# A nanobody on the strands of an oomycete CS domain

The nanobody covered a face of beta strands on its target, a CS domain-containing protein from Oomycota, where exposed lysines lay beside hydrophobic side chains. All structures and binding effects here were computed, not measured, and may be mistaken.

Target sequence: MQVTIYVNHPDAGSLSKDKIHMKWTPTSLSLDITFEGEDVRSLVIPTLYAEIGDVKYKAKKDAIAFVLLKKDPQITWKSLNGAAKNIDDHIQYDDSLYD

Starting nanobody: QVQLVESGGGLVQPGGSLRLSCAASGSTSNIFEMGWYRQAPGEQRESVASMLDESFIDYADSVKGRFTISRDNAKNTVALQMNSLKPEDTAVYYCHAESFLGGGSEEYWGQGTQVTVSS

This is the structural model for those sequences.
């Protein structure tokens, strides 16, 4: 049903909404997060593994979760993109709780 | 359209336990996070516990180690096990859900269930 991207950062819980910029289409995702002290984290995926219908986020004490709604919940994502590309060590993802 | 129905509130002595449950119905496949808030008289509503998945759970500092949230996505239920209850935990507890459904409300609230911790 969904794919979740976790961005681990000790200041995540204090981050205001205007510091989180996300752009997406059914096939692409761009995240820009500005943490305290001009600490910017970016993730750009020009071509996602499969199509998405929506993106939401939740910020917790030590992480931000970006939740991607799969257009086809029957597709299990093997990666975030069509090719296994570099992902920052502070970024992890999980393909739904019951994948 | 999601409806949330809480159960399990009541009166309990200090040190006691209660288990709250919340059942979600309607368009539940788009719910991505569920949790519990509480509001005591004269205070603002505050987050108690929230759960996106087993790896992304948050608790208010005042309840850590005493409360445990759990969720069964197949049954669309969330529960809050409350142990070692204190008088300061007295409040109306609200089930809360966040959903992908755009255009309308993306948040849903239950009607609340009273928890009273008193001698």

Numbering runs sequentially along each chain, without an antibody scheme. The target presented a row of Lys56, Lys58 and Lys60, with Val67 and Leu69 alongside and Tyr6 near Asp94. All three of the binder's CDR loops reached this face. Each trial altered the working design, the best binder up to that point.

## The Val67 patch and the Tyr6 edge

Trial 1 changed aspartate 53 to glutamate and phenylalanine 100 to threonine, and was predicted to weaken binding greatly. The variant had no reliable pose. Asp53 had hydrogen-bonded to target Tyr6, while Phe100 had covered target Asp54, Val55, Lys56, Val67 and Leu69, a patch threonine was probably too small to span.

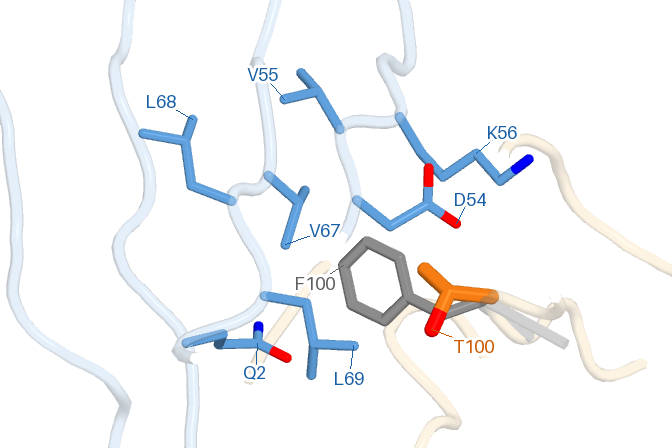
Phenylalanine 100 to threonine, overlaid on the earlier pose near target Lys56, Val67 and Leu69, with the old side chain gray, the new orange and target residues blue. These views use one predicted model apiece and draw its polar contacts as dashes; the text goes by what most predictions agree on, which may be fewer bonds.

In trial 2, phenylalanine 32 to tyrosine with serine 55 to arginine was predicted to strengthen binding. Tyr32 kept the ring's contacts with target Lys56, Lys58 and Val67. Where serine had only grazed target Tyr6, Arg55 lay against it and formed a salt bridge to target Asp94, a plausible source of the gain. Both changes entered the working design.

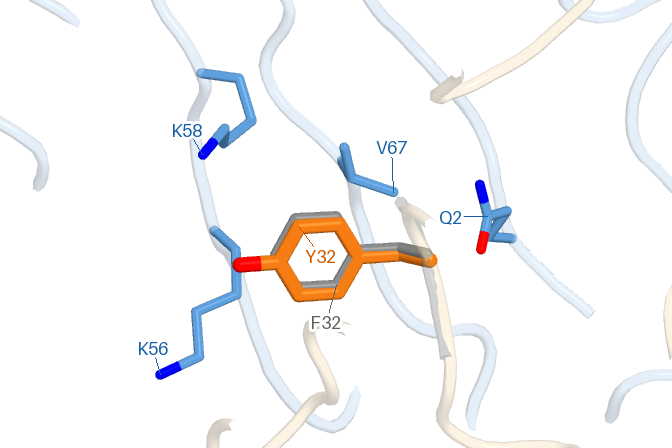
Phenylalanine 32 to tyrosine, beside target Lys56, Lys58 and Val67.

Trial 3, tyrosine 32 to glutamate with aspartate 58 to histidine, was much less likely to bind, by the model. No dependable pose emerged. Glutamate might seem suited to lysines, but it removed a ring that had also covered target Val67, while histidine took away a negative charge beside target Lys60.

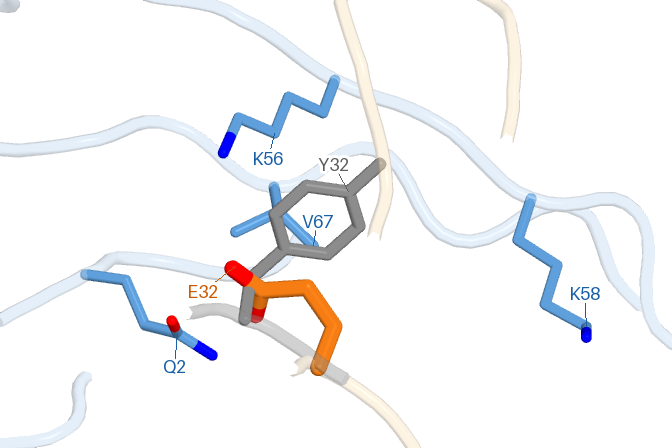
Tyrosine 32 to glutamate, near target Lys56, Lys58 and Val67.

Isoleucine 57 to arginine and phenylalanine 100 to leucine, in trial 4, gave what was expected to be a far weaker binder. Its placement was uncertain. Ile57 had brushed target Lys60, so arginine may have brought like charges together, and leucine lacked the broad face of Phe100.

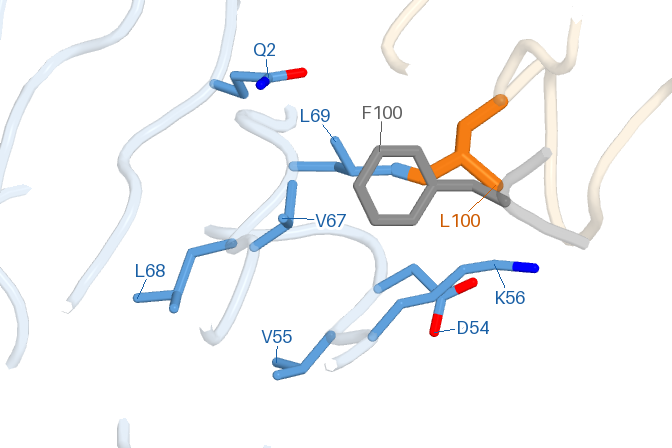
Phenylalanine 100 to leucine, by target Asp54, Lys56, Val67 and Leu69.

Trial 5 took tyrosine 32 to isoleucine and aspartate 53 to methionine, and predicted binding fell sharply. Again the pose was unresolved. The ring beside target Val67 was gone, and methionine could not be expected to reproduce aspartate's hydrogen bond to target Tyr6.

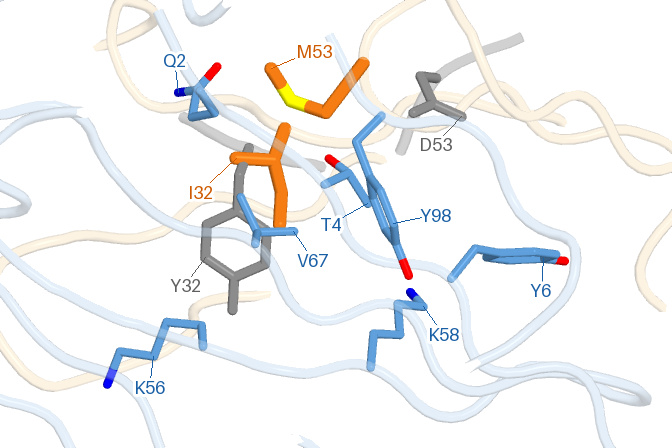
Tyrosine 32 to isoleucine and aspartate 53 to methionine, with target Tyr6, Lys56, Lys58 and Val67.

## Along the lysine row

With leucine 52 to isoleucine and glutamate 106 to alanine, trial 6 was predicted to bind more weakly. Ile52 still touched target Lys58 and Val67, and the backbone of binder Ile57 gained a hydrogen bond to target Lys60. Alanine, however, gave up the salt bridge to target Lys56, the likelier cost.

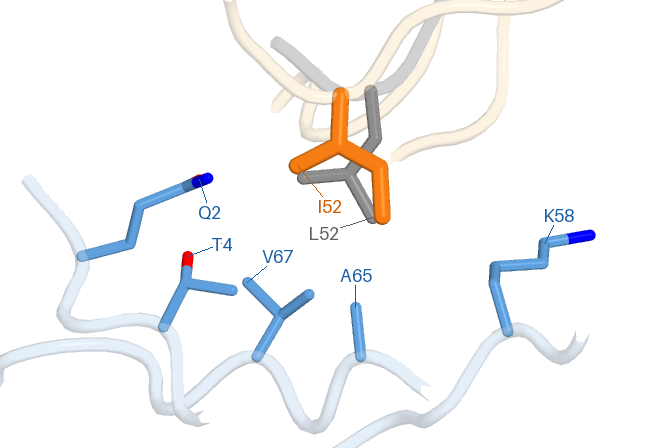
Leucine 52 to isoleucine, near target Lys58, Ala65 and Val67.

Trial 7 paired glutamate 33 to proline with aspartate 58 to leucine and was much less likely to bind, by the model. It yielded no trustworthy pose. Glu33 had bridged target Lys58 and Lys60, and binder Asp58 had rested against the latter. Two acids left together, and proline may also have strained the backbone.

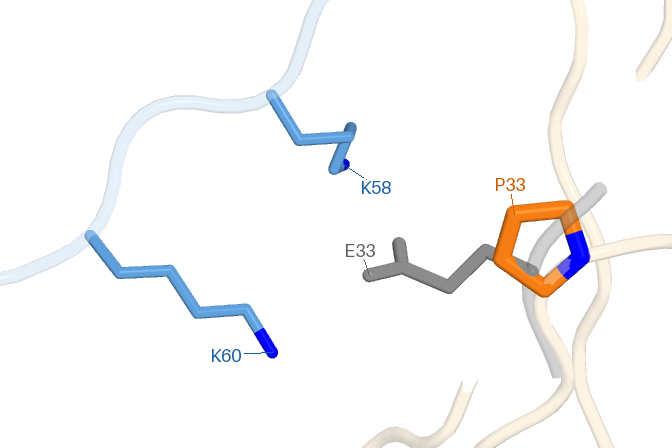
Glutamate 33 to proline, overlaid on the earlier pose beside target Lys58 and Lys60.

Tyrosine 32 to isoleucine and phenylalanine 56 to leucine were predicted to weaken binding in trial 8. Ile32 lost target Lys58, and Leu56 kept target Tyr6, Lys60 and Ala65 but no longer reached Lys58, Ala63 or Ile64. Binder Glu33 and Leu52 also lost packing, suggesting that the smaller side chains left a looser interface.

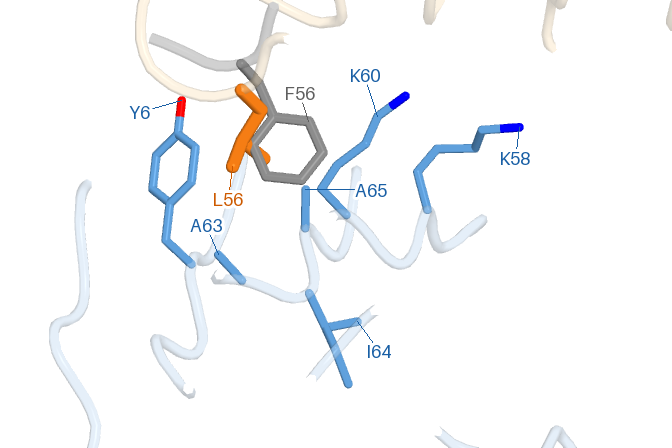
Phenylalanine 56 to leucine, among target Tyr6, Lys60, Ala63, Ile64 and Ala65.

## CDR3 and the flanking contacts

Trial 9, phenylalanine 100 to histidine with leucine 101 to phenylalanine, was expected to be a much weaker binder. His100 retained most of the old contacts and added a hydrogen bond to target Asp54, which Phe101, like leucine, only skimmed. A polar ring was perhaps a poor cover for target Val67 and Leu69.

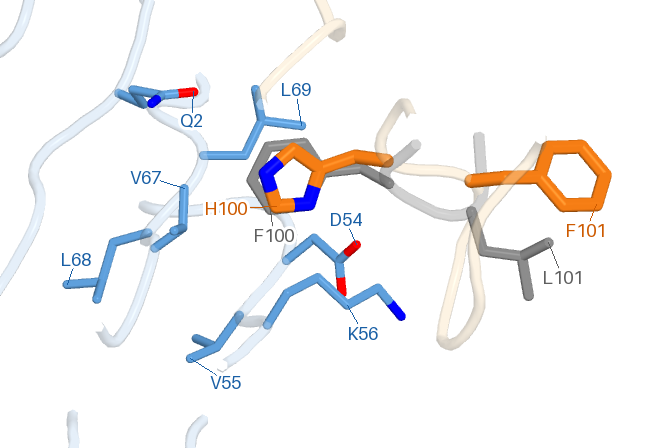
Phenylalanine 100 to histidine and leucine 101 to phenylalanine, near target Asp54, Val67 and Leu69.

In trial 10, arginine 55 to serine with leucine 101 to lysine was predicted to bind far more weakly. Serine still met target Tyr6 but lost the salt bridge to Asp94. Lys101 found no stable partner, and binder Phe100 slipped off target Val55, so either change could have contributed.

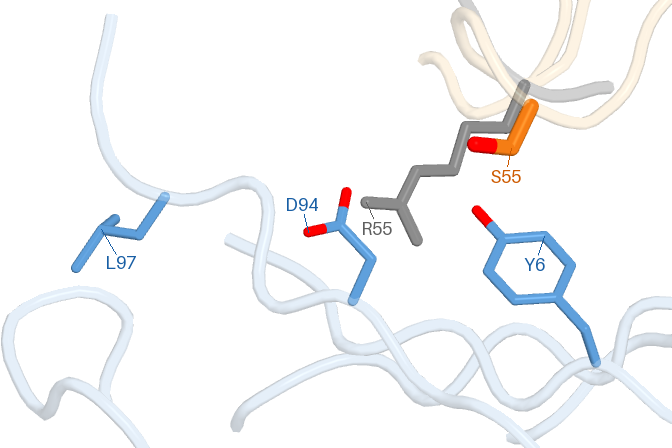
Arginine 55 to serine, beside target Tyr6 and Asp94.

Trial 11 combined aspartate 53 to phenylalanine with phenylalanine 100 to leucine, greatly weakening predicted binding. The nanobody could not be placed reliably. It had lost both the carboxylate that bonded to target Tyr6 and the ring over target Val67 and Leu69.

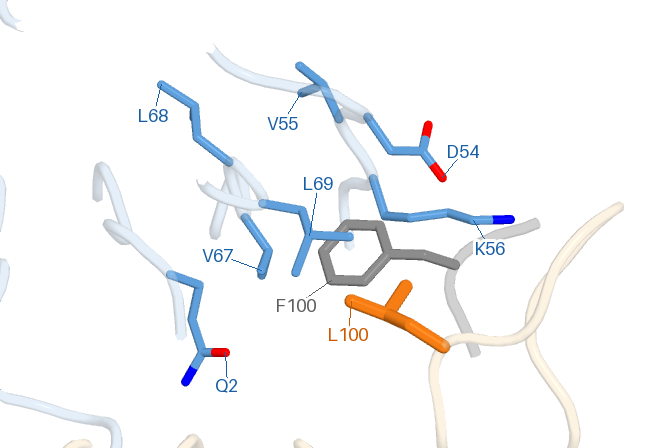
Phenylalanine 100 to leucine, against target Lys56, Val67 and Leu69.

## Around Lys58 and the loop margins

Glutamate 33 to leucine and leucine 52 to isoleucine, in trial 12, were predicted to bind more tightly. Leu33 gave up the salt bridges to target Lys58 and Lys60 but stayed against Lys58, plausibly along its hydrocarbon stem. Ile52 kept target Val67 while leaving Lys58, and binder Phe100 lost target Val55. The Ile57 backbone bond to target Lys60 appeared, as in trial 6, suggesting that Ile52 encouraged it. Both changes were carried forward.

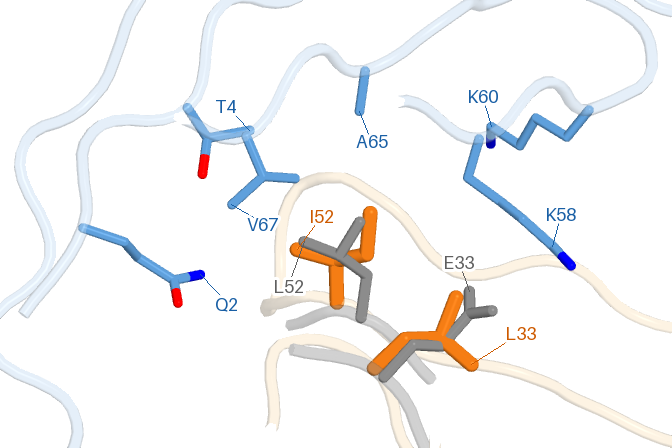
Glutamate 33 to leucine and leucine 52 to isoleucine, with target Lys58, Lys60 and Val67.

Trial 13, glycine 104 to serine with serine 105 to threonine, was less likely to bind, by the model. Neither position held a lasting target contact before or after, so the contacts offered no explanation. Losing glycine may have restricted the loop.

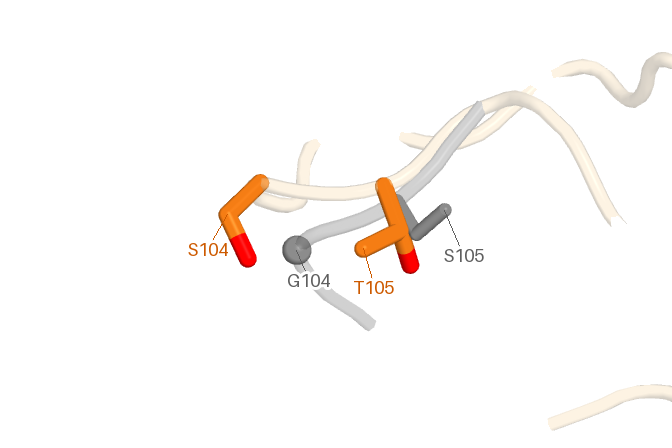
Glycine 104 to serine and serine 105 to threonine, with no target residue near enough to draw.

Asparagine 30 to leucine and serine 105 to threonine left predicted binding essentially unchanged in trial 14. Leu30 settled against target Leu69, which asparagine had hardly reached, while Thr105 made no steady contact. The extra packing brought no evident benefit, and the working design stood.

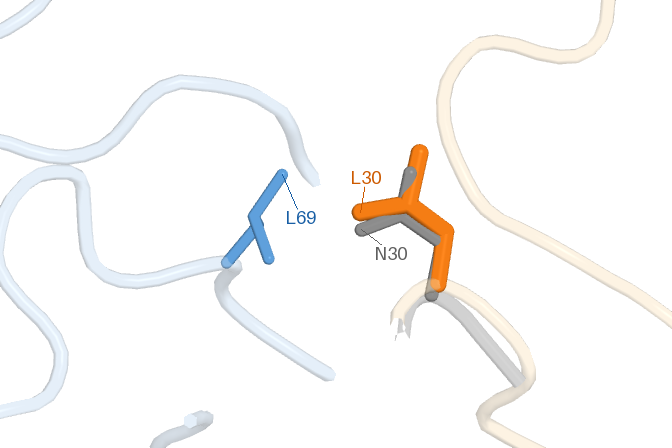
Asparagine 30 to leucine, beside target Leu69.

## The sites under the CDR2 and CDR3 rings

Trial 15 changed phenylalanine 56 to leucine and isoleucine 57 to leucine, and was expected to be a far weaker binder. Phe56 had lain between target Tyr6 and Lys60, reaching Ala63 through Ala65, whereas Leu56 merely grazed Lys60. The backbone bond from position 57 disappeared. Binder Gly104 gained a backbone hydrogen bond to target Lys56, but Glu106 lost its salt bridge there.

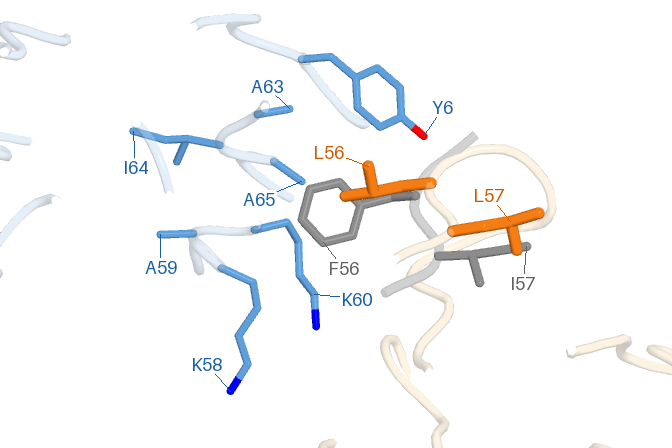
Phenylalanine 56 to leucine and isoleucine 57 to leucine, near target Tyr6, Lys60 and Ala65.

In trial 16, phenylalanine 100 to tyrosine with glutamate 106 to tryptophan was predicted to weaken binding severely. Tyr100 retained only target Leu69, and Trp106 offered nothing for the lost salt bridge to target Lys56. Binder Ile52 regained target Lys58, apparently little compensation for CDR3's lost contacts.

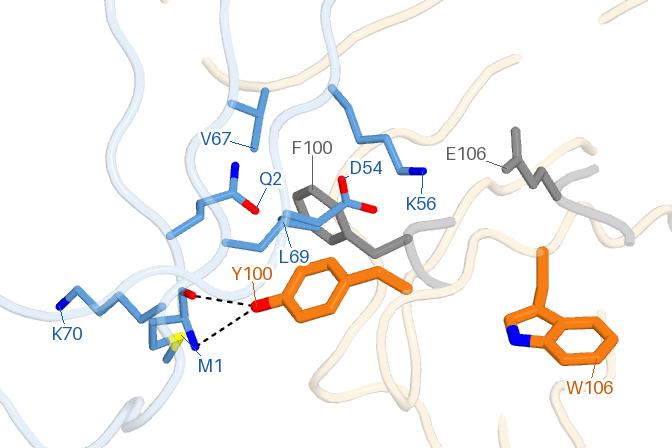
Phenylalanine 100 to tyrosine and glutamate 106 to tryptophan, with target Lys56, Val67 and Leu69.

Isoleucine 31 to leucine with phenylalanine 56 to serine made trial 17 much less likely to bind, by the model. Position 31 stayed peripheral, by the target's N-terminus. Ser56 hydrogen-bonded to target Tyr6 and Lys60 but lost most of the ring's packing. The hydrogen bonds from binder Asp53 and Ile57 also vanished, suggesting that the ring had supported its neighbors.

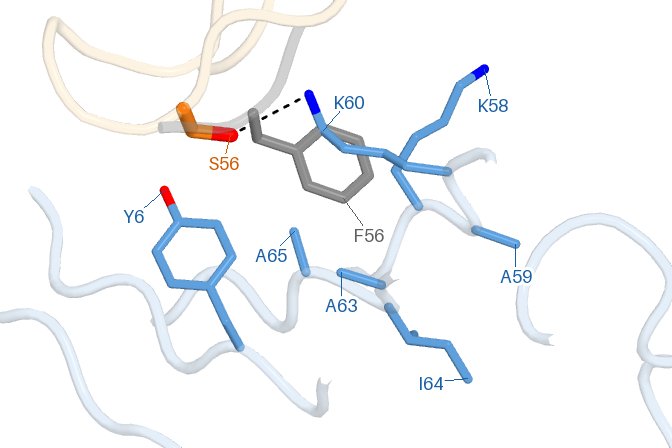
Phenylalanine 56 to serine, among target Tyr6, Lys60 and Ala65.

Trial 18, arginine 55 to histidine with phenylalanine 100 to tryptophan, was predicted to bind much more weakly. His55 rested on target Tyr6, as arginine had. Trp100 reached target Met1 and hydrogen-bonded to Gln2, but binder Tyr32 and Ile52 lost target Val67, and Glu106 lost its salt bridge. The larger ring may have displaced them.

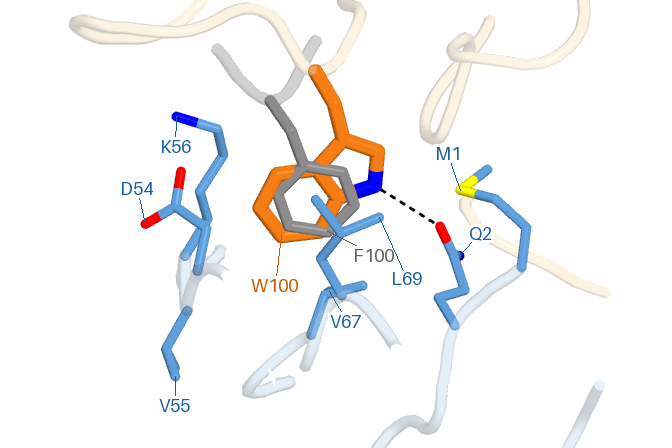
Phenylalanine 100 to tryptophan, near target Met1, Gln2, Lys56 and Val67.

## What this surface favors

The best design came from trial 12 and carried Tyr32, Leu33, Ile52 and Arg55. It was predicted to bind far more tightly than the starting nanobody, with moderate confidence in the modelled interface.

Final nanobody: QVQLVESGGGLVQPGGSLRLSCAASGSTSNIYLMGWYRQAPGEQRESVASMIDERFIDYADSVKGRFTISRDNAKNTVALQMNSLKPEDTAVYYCHAESFLGGGSEEYWGQGTQVTVSS

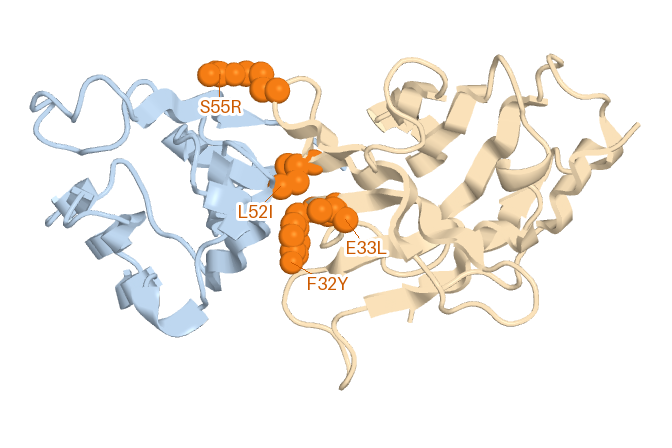
The final complex, target pale blue and binder pale orange, with side chains that differ from the start as orange spheres.

The predictions favored phenylalanine at binder position 56, between target Tyr6 and Lys60, and at 100, over target Val67 and Leu69. They also favored an aromatic ring at 32 and the aliphatic pair Leu33 and Ile52 against target Lys58 and Val67. Around that core, binder Asp53 hydrogen-bonded to target Tyr6, the Ile57 backbone and Asp58 met target Lys60, and Glu98 and Glu106 paired with target Lys58 and Lys56. Arg55 lay on target Tyr6, though its salt bridge to Asp94 did not persist in the final model.

Because changes came in pairs, individual preferences remain inferences. The predictions argued against shrinking either phenylalanine, making position 100 larger or more polar, or removing the acids at 53, 58 and 106. Yet not every lysine needed another acid: at position 33, hydrophobic packing could stand in for salt bridges.